# Mutating a minibinder against a Rhizobium DUF1476 protein

The target was a DUF1476 domain-containing protein from Rhizobium.

Target sequence: MTSLDDRRRALEDKYILDLERSRKVRARRNRLLAEWVAAAIGRNDLEAYVDEVVATALASPEDQDLLRKIVVDFNAAGQAADEAFIREKMHDLMYTAAEAMEGEAATPS

Starting binder sequence: MSVEERLREAIAEFEGDEEELARIERLLLEYLRENPGPEAEEAAKRFSGELAFRGLIPFEVAFAILRRALERAARERAAQ

Structure prediction before any mutation:
């Protein structure tokens, strides 16, 4: 009984920390994504585009909906939307953000 | 089948079961053991990311299994 409670509490503590880190990683990923898309489709108003990406992410936590927004934005800019490539870019940027934060954790400011 | 093909199949068949997730983690580690270098690490990120992208598990879980596999593979290489 006690060892099961200890494992449950340890998992809960780790899960809470993972959630906080995941939120920070995702926020960083969303900025990287907005920068990449804005450059690709010619948006010179980067901060406004970042706001659009963030708003989409807050309204829907699923990356599928964010992917759909990006496909729409490519099409609106008159460019072909390679959905598979965009999907892979979203994965790459998420882990790029996570790795960058690991480096910051090693030298926290 | 290659480890990569087995991994892709396991991810495609994944329905959220914990035993399936444990198998995927083992396949990720095996993939990284057989394929050292940054290209394989990028592929592993994409494999694990598909689980979270499709809404099958939270990103935190996908990231955790990837990190464990990467750290284990790196530790094993450092010990050689």
């Amino acid at each position: 009984m006690t060892s099961l409670d200890d494992r449950r509490r340890a998992l809960e503590d780790k899960y809470i920390l993972d959630l906080e880190r995941s939120r920070k990683v995702r926020a960083r990923r969303n900025r990287l994504l907005a920068e990449w898309v804005a450059a690709a489709i010619g948006r010179n108003d980067l901060e406004a585009y970042v706001d659009e990406v963030v708003a989409t992410a807050l309204a829907s936590p699923e990356d599928q909906d964010l992917l759909r927004k990006i496909v729409v934005d490519f099409n609106a800019a008159g460019q072909a939307a390679d959905e598979a490539f965009i999907r892979e870019k979203m994965h790459d940027l998420m882990y790029t953000a996570a790795e960058a934060m690991e480096g910051e954790a090693a030298t926290p400011s | 089948m290659s480890v990569e093909e087995r991994l892709r199949e396991a991810i495609a068949e994944f329905e959220g079961d914990e035993e399936e997730l444990a198998r995927i983690e083992r396949l990720l580690l095996e993939y990284l053991r057989e394929n050292p270098g940054p290209e394989a690490e990028e592929a592993a990120k994409r494999f694990s990311g598909e689980l979270a992208f499709r809404g099958l598990i939270p990103f935190e879980v996908a990231f955790a299994i990837l990190r464990r596999a990467l750290e284990r593979a790196a530790r094993e290489r450092a010990a050689q």

Every structure and binding outcome described here was computed, not measured.

## Mutant 1: K45H, F53W, F59I, A62V

The predicted consequence of the binder mutations K45H and F53W in helix 3, with F59I and A62V in helix 4, was a loss in complex formation. Neither this mutant nor the starting design could be placed reliably on the target, so no contacts explained the difference. The starting design remained the baseline.

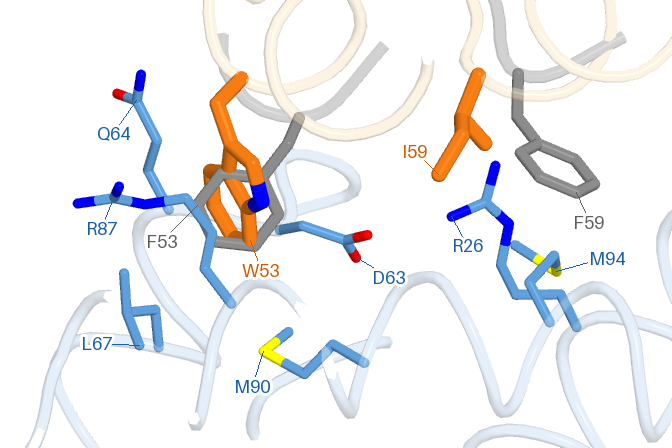
F53W and F59I, with old side chains in gray, new ones in orange, and target residues including R26, Q64, R87 and M94 in blue. Here and below, any dashes link polar atoms that lie close in one sampled model; the description keeps to bonds found in a majority of the models.

## Mutant 2: A62L

Introducing A62L gave essentially no shift in predicted binding. Leucine added hydrophobic bulk to helix 4, but the binder's position on the target was as uncertain as before, and the mutation was not kept.

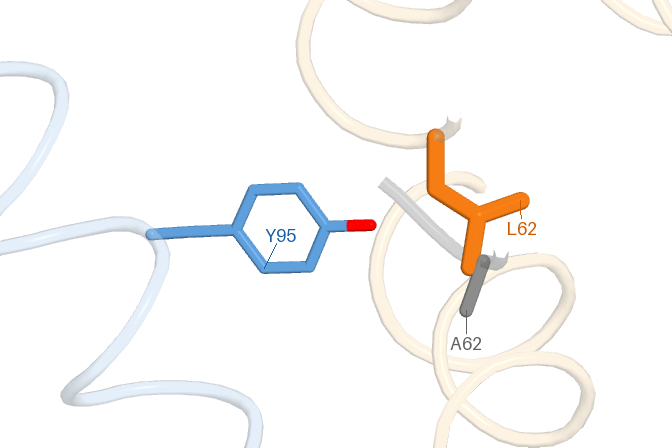
A62L beside target Y95.

## Mutant 3: E42R

With E42R in helix 3, the complex was predicted to form far more readily. The binder now had a credible binding mode, although R42 itself made no consistent contact with the target. Replacing an acid with a base may have improved long-range attraction to acidic parts of the target, but no direct interaction accounted for the gain. E42R entered the baseline.

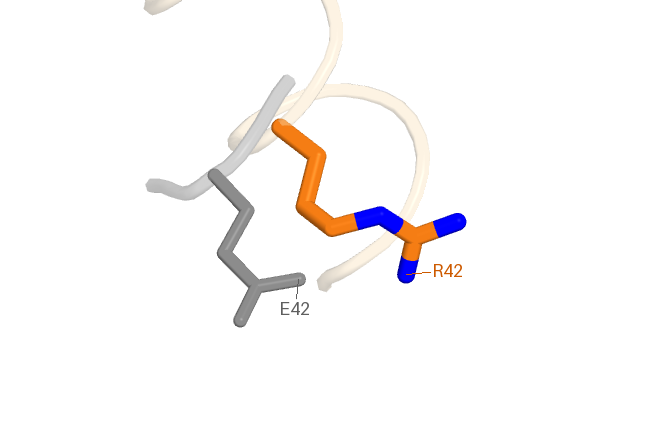
E42R, with no target residue near enough to be drawn.

## Mutant 4: R67P

Grafting R67P onto the baseline greatly loosened its modelled grip on the target. R67, in helix 4, had formed a salt bridge with target E102, and the mutant no longer docked convincingly. Proline removes the charge and lacks the amide hydrogen that a helix needs, so both the lost ion pair and a distorted backbone could have contributed. R67 stayed.

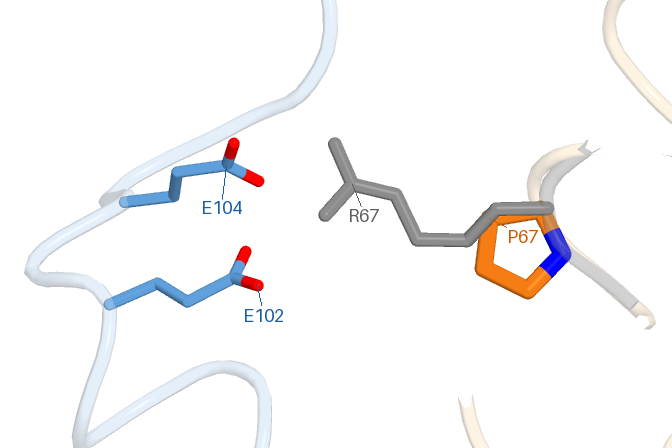
R67P laid onto the earlier design's pose, near target E102 and E104.

## Mutant 5: A64R

For A64R, the consequence was a large predicted gain in complex formation. The alanine in helix 4 had made no lasting contact, whereas arginine reached target D18 and formed a salt bridge. That apparently outweighed the nearby positive charge of target K14. Binder F63 also gained packing against target E99. The baseline now carried E42R and A64R.

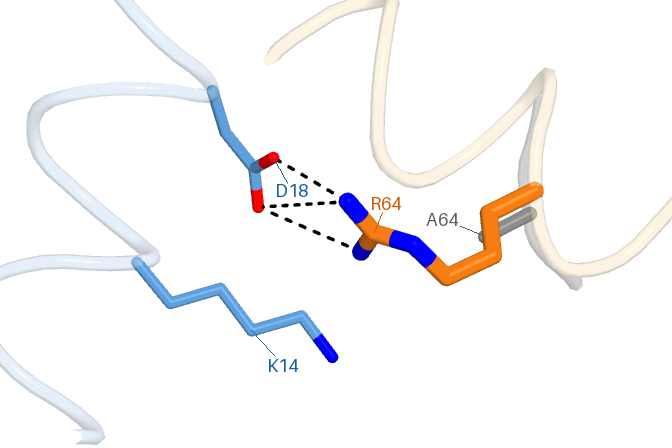
A64R with target K14 and D18.

## Mutant 6: A52E

Introducing A52E into helix 3 brought a steep decline in predicted binding. Alanine had not engaged the target, while glutamate formed a salt bridge with target R26 but also lay close to the acidic target D63. Binder F53 lost its packing against target M90, as did binder F63 against target E99. In this background, the new ion pair seemed too little to pay for the repulsion and lost packing, and the baseline was unchanged.

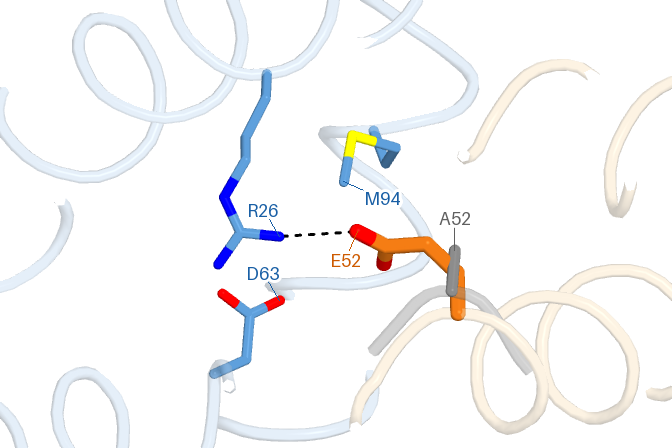
A52E with target R26, D63 and M94.

## Mutant 7: F53Y

With F53Y, the modelled complex formed far less readily. The phenylalanine in helix 3 had nestled among target D63, Q64, L67, R87, M90 and H91. Tyrosine only grazed the polar members of that group and no longer reached L67 or M90. Binder R46 also lost its packing against target H91, and binder E50 lost its salt bridge to target R87 and hydrogen bond to H91. The added hydroxyl probably did not fit the site as the ring then sat, so the baseline kept F53.

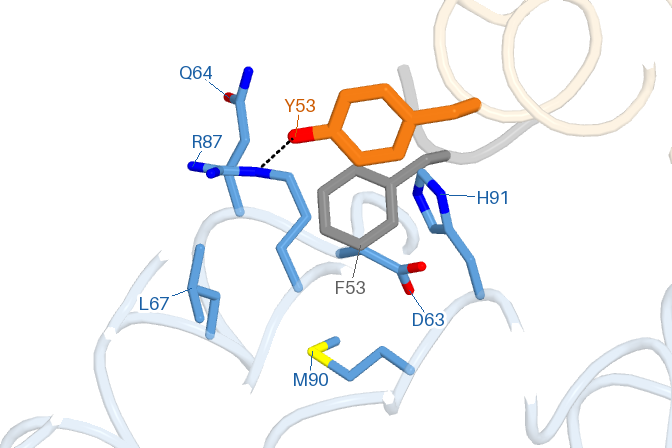
F53Y among target D63, Q64, L67, R87, M90 and H91.

## Mutant 8: F53A, R54E, F59E, A69V

Adding F53A, R54E, F59E and A69V to the baseline severely weakened its predicted hold on the target. No reliable binding mode remained. Besides the F53 ring, the binder gave up F59 in helix 4, which had lain against target V25, M94, Y95 and A98 and made a backbone hydrogen bond to target S22. Binder R54 and A69 had made no regular contacts, so the missing aromatics were the likeliest cause, though the effects could not be separated. None of the mutations was kept.

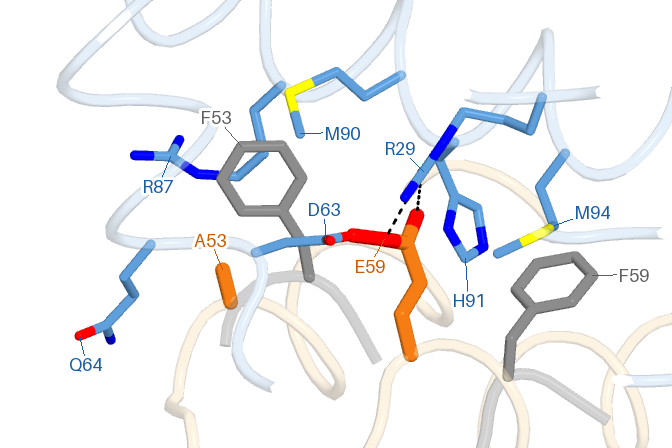
F59E and F53A, with target residues including R29, Q64, R87 and M94.

## Mutant 9: E9R, F63W, R64A, A69V

The computed consequence of E9R, F63W, R64A and A69V was a large loss in complex formation. Returning position 64 to alanine removed the salt bridge to target D18 and left only a glancing contact with target Y15. Binder W63 still packed against target Y95, A98 and E99, but no longer E102, while position 9 in helix 1 and position 69 in helix 4 stayed out of the interface. The binder shifted, and its R46 lost a salt bridge to target D92. Undoing A64R plausibly explained much of this, and the set was dropped.

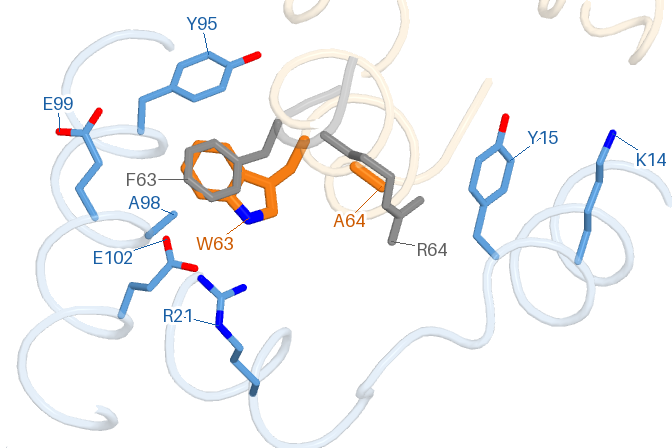
F63W and R64A, with target residues including K14, Y15, Y95 and E99.

## Mutant 10: F53L

Introducing F53L produced a sharp fall in expected binding. Leucine held none of the phenylalanine's contacts consistently. Along the same helix, binder K45 lost its salt bridge to target E99, and binder R46 stopped packing against target E88 and H91. Hydrophobicity alone seemed insufficient, perhaps because the site needed the reach and flat face of a ring. The baseline stood.

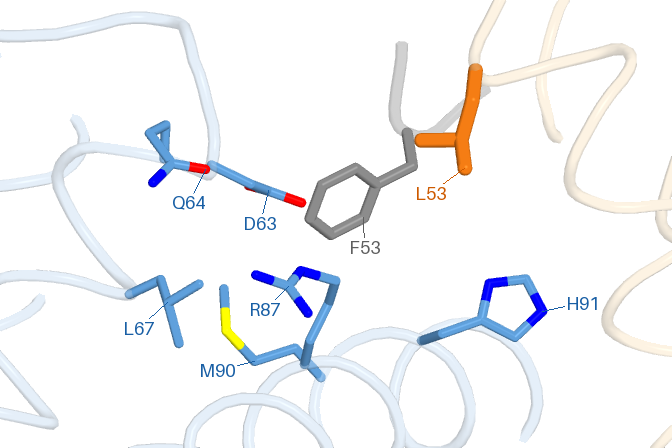
F53L with target D63, Q64, L67, R87, M90 and H91.

## Mutant 11: F53E

With F53E, the complex was expected to form much less readily. Glutamate exchanged the ring's broad packing for a hydrogen bond to target H91, and binder G49 gained a backbone hydrogen bond to target Y95. Meanwhile, binder R46 lost its packing against target E88 and H91 and its salt bridge to target D92. The new polar contacts apparently could not replace a well-seated aromatic, and F53E was discarded.

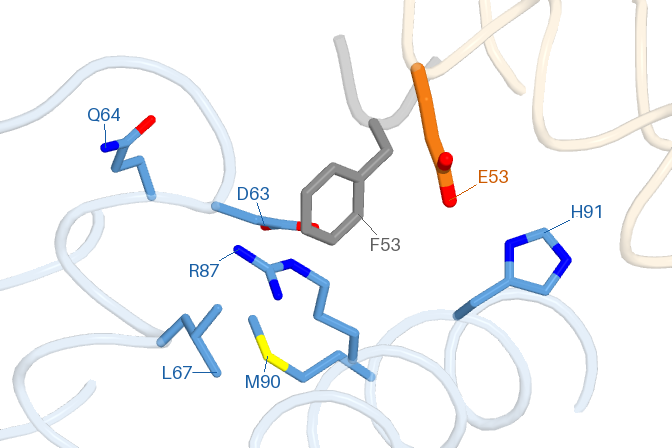
F53E, with target residues including D63, R87 and H91.

## Mutant 12: R64E

Placing R64E on the baseline greatly loosened its predicted grip. The salt bridge to target D18 was gone, and the binder no longer had a well-defined position. An acid might have suited target K14, but the result suggested that D18 was the partner that mattered, consistent with arginine also outperforming alanine here. R64 was retained.

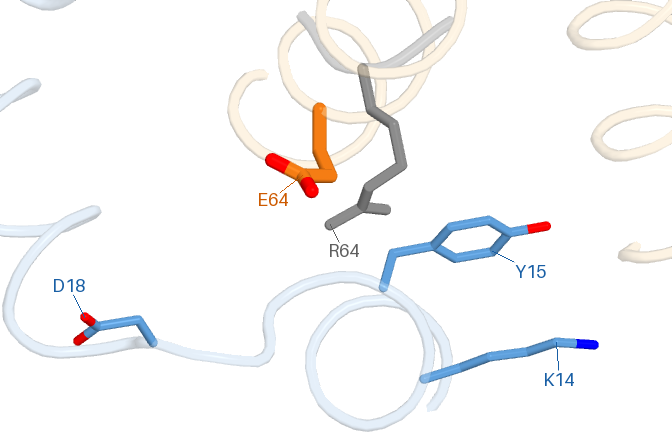
R64E with target K14, Y15 and D18.

## Mutant 13: L21A, S48M, G49F, F59E

Together, L21A, S48M, G49F and F59E meant a large predicted loss in complex formation. Binder M48 gave up the serine's hydrogen bond to target Y95, while F49 pressed against target H91, M94 and Y95, where glycine had made little contact. Binder E59 paired with target R26 and still met M94, but left V25, Y95, A98 and S22. The binder moved, and its A21, in helix 2, now brushed target L11. Bulk at 49 and charge at 59 may both have displaced it, and all four mutations were set aside.

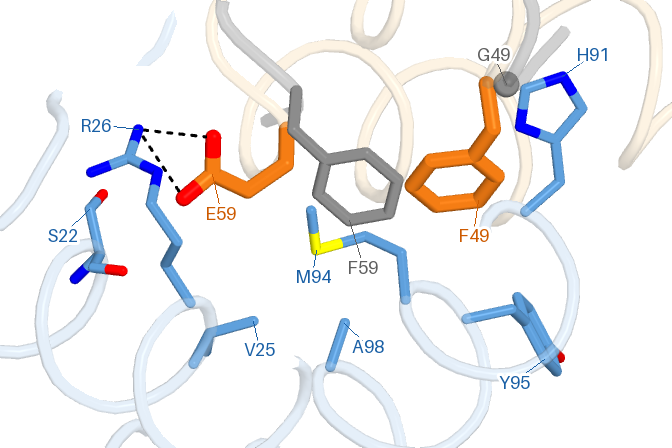
F59E and G49F, with target residues including R26, H91, M94 and Y95.

## Mutant 14: P58I

Introducing P58I led to a large decline in computed binding. The proline, in the loop before helix 4, had rested against target Y15, D18 and L19. Isoleucine kept D18 and L19 but lost Y15, and binder E60 came unfavorably close to the like-charged target D18. Proline probably served both as a packing surface and as a restraint on the loop, and it stayed in the baseline.

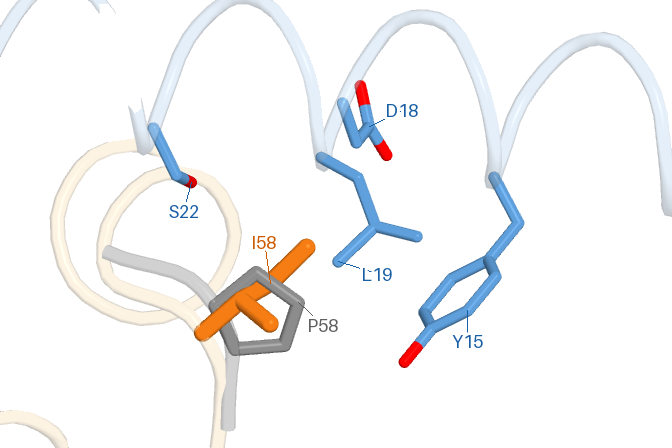
P58I with target Y15, D18, L19 and S22.

## Mutant 15: V61T

With V61T in helix 4, the complex was predicted to form less readily. Valine had only skimmed target D18, and threonine, similar in shape but more polar, made no persistent contact. So small a change in contacts did not really explain the decline. V61 was kept.

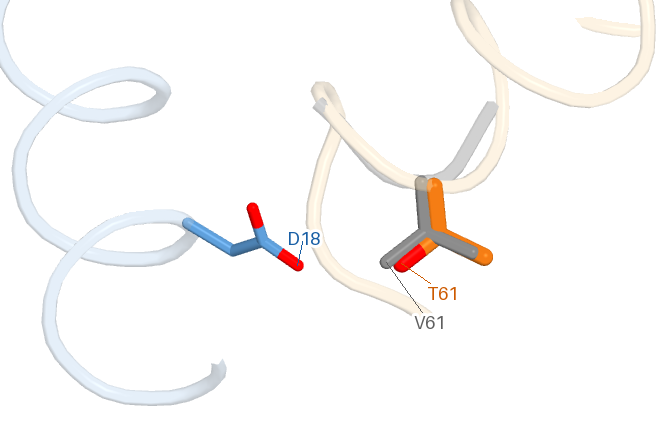
V61T beside target D18.

## Mutant 16: G49F, F53I, A62E, A69V

Grafting G49F, F53I, A62E and A69V onto the baseline left its modelled grip much weaker. Binder I53 lost the phenylalanine's packing, and V69 made no stable contact. In a shifted binding mode, binder F49 lay against target R87 and H91, and binder E62 hydrogen-bonded to H91, but the salt bridges from binder K45 to target E99 and from R46 to target D92 broke. By analogy with F53L, losing the ring at 53 was a likely contributor. The baseline did not change.

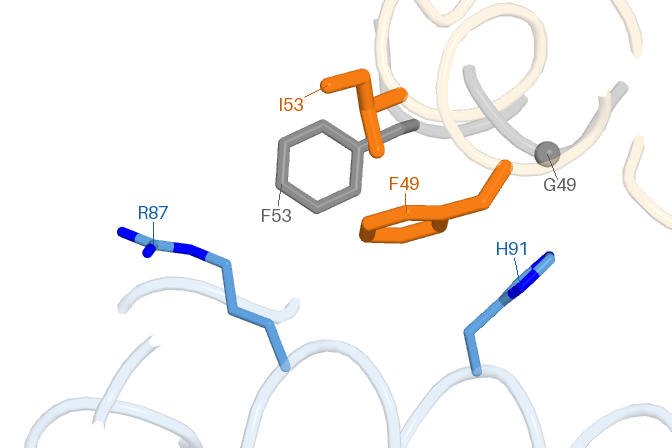
F53I and G49F near target R87 and H91, with the old binder laid onto the new pose.

## Mutant 17: R46Y, E60Y, A62L, F63I

The predicted result of R46Y, E60Y, A62L and F63I was a loss in complex formation. In helix 4, Y60 kept the glutamate's contacts with target D18, R21 and S22, reached target V25 and M101, and hydrogen-bonded to target E102. However, binder Y46 lost the arginine's salt bridges to target E88 and D92, I63 packed only against target Y95, and L62 did not engage the target. Those losses may have outweighed the broader contact at 60, and nothing was carried forward.

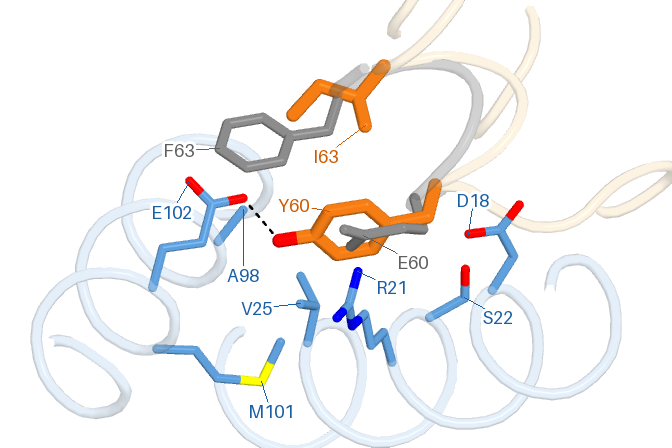
E60Y and F63I, with target residues including D18, R21, M101 and E102.

## Mutant 18: A52E, F53Y, A62E, F63R

Introducing A52E, F53Y, A62E and F63R together improved predicted binding. Where alanine had just brushed target Y95, binder E62 packed against and hydrogen-bonded to both target H91 and Y95. Binder R63 kept the phenylalanine's packing against target Y95 and A98 and added a salt bridge to target E102. Binder E52 again paired with target R26 near D63, while Y53 now packed against target D63, Q64 and R87, with a backbone hydrogen bond to Q64. Binder K45 left target E99 and took over target H91 and D92 from binder R46.

A52E and F53Y had each been very damaging alone, so their effects depended on context. The new polar contacts from helix 4 may have helped helix 3 accommodate them, but no single mutation could be credited. All four entered the baseline.

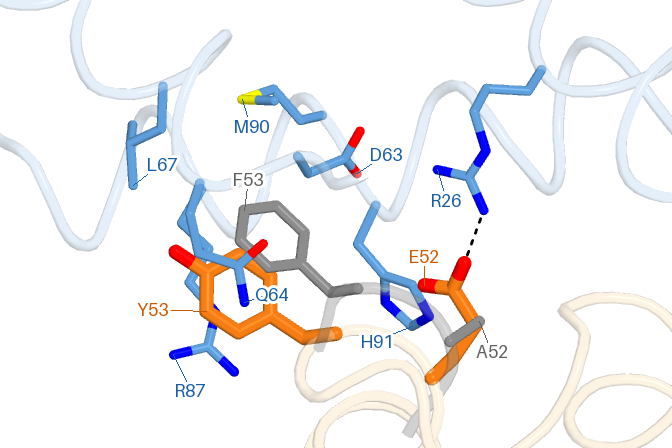
F53Y and A52E, with target residues including R26, D63, Q64 and R87.

## The final design

Mutant 18 was the best design overall, carrying E42R, A52E, F53Y, A62E, F63R and A64R. Its interface was modelled with confidence, and its predicted binding was far better than that of the starting design.

Final binder sequence: MSVEERLREAIAEFEGDEEELARIERLLLEYLRENPGPEAERAAKRFSGELEYRGLIPFEVERRILRRALERAARERAAQ

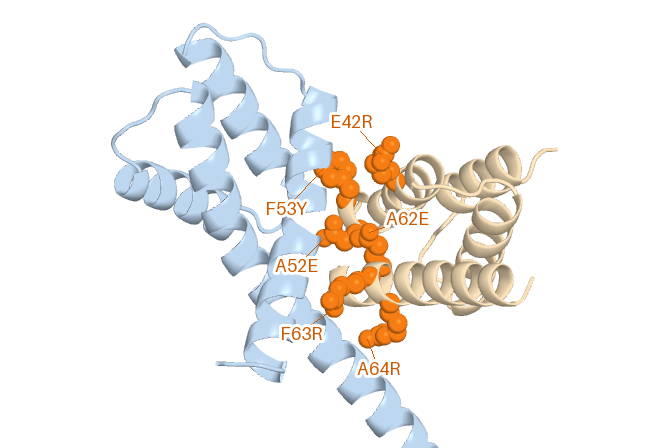
The whole final complex, with the target in pale blue, the binder in pale orange, and side chains that differ from the start as orange spheres.

## What this target wants from a binder

The predictions favored ring side chains at the main packing sites. Binder position 53 did best with an aromatic against target D63, Q64 and R87: phenylalanine, or tyrosine when accompanied by E52, E62 and R63. Binder F59 covered target V25, M94 and Y95, although it was never mutated alone, and binder P58 seated the loop against target Y15 and L19.

Around these, the models favored basic side chains facing the target's acids. Binder R64 paired with target D18, R63 and R67 with target E102, K45 with target D92, and R46 with target E88. Arginine was also strongly preferred to glutamate at binder position 42, without a direct contact. The binder's own acids had specific partners in the best design: E50 with target R87, E52 with target R26, and E62 with target H91 and Y95.

The predictions disfavored aliphatic or acidic residues at binder position 53, glutamate at 64, proline at 67, isoleucine at 58 and threonine at 61, as well as every combination tried that contained F49 or E59. A new salt bridge or hydrogen bond often failed to compensate for lost packing, and mutations disfavored alone could still belong to a favored combination.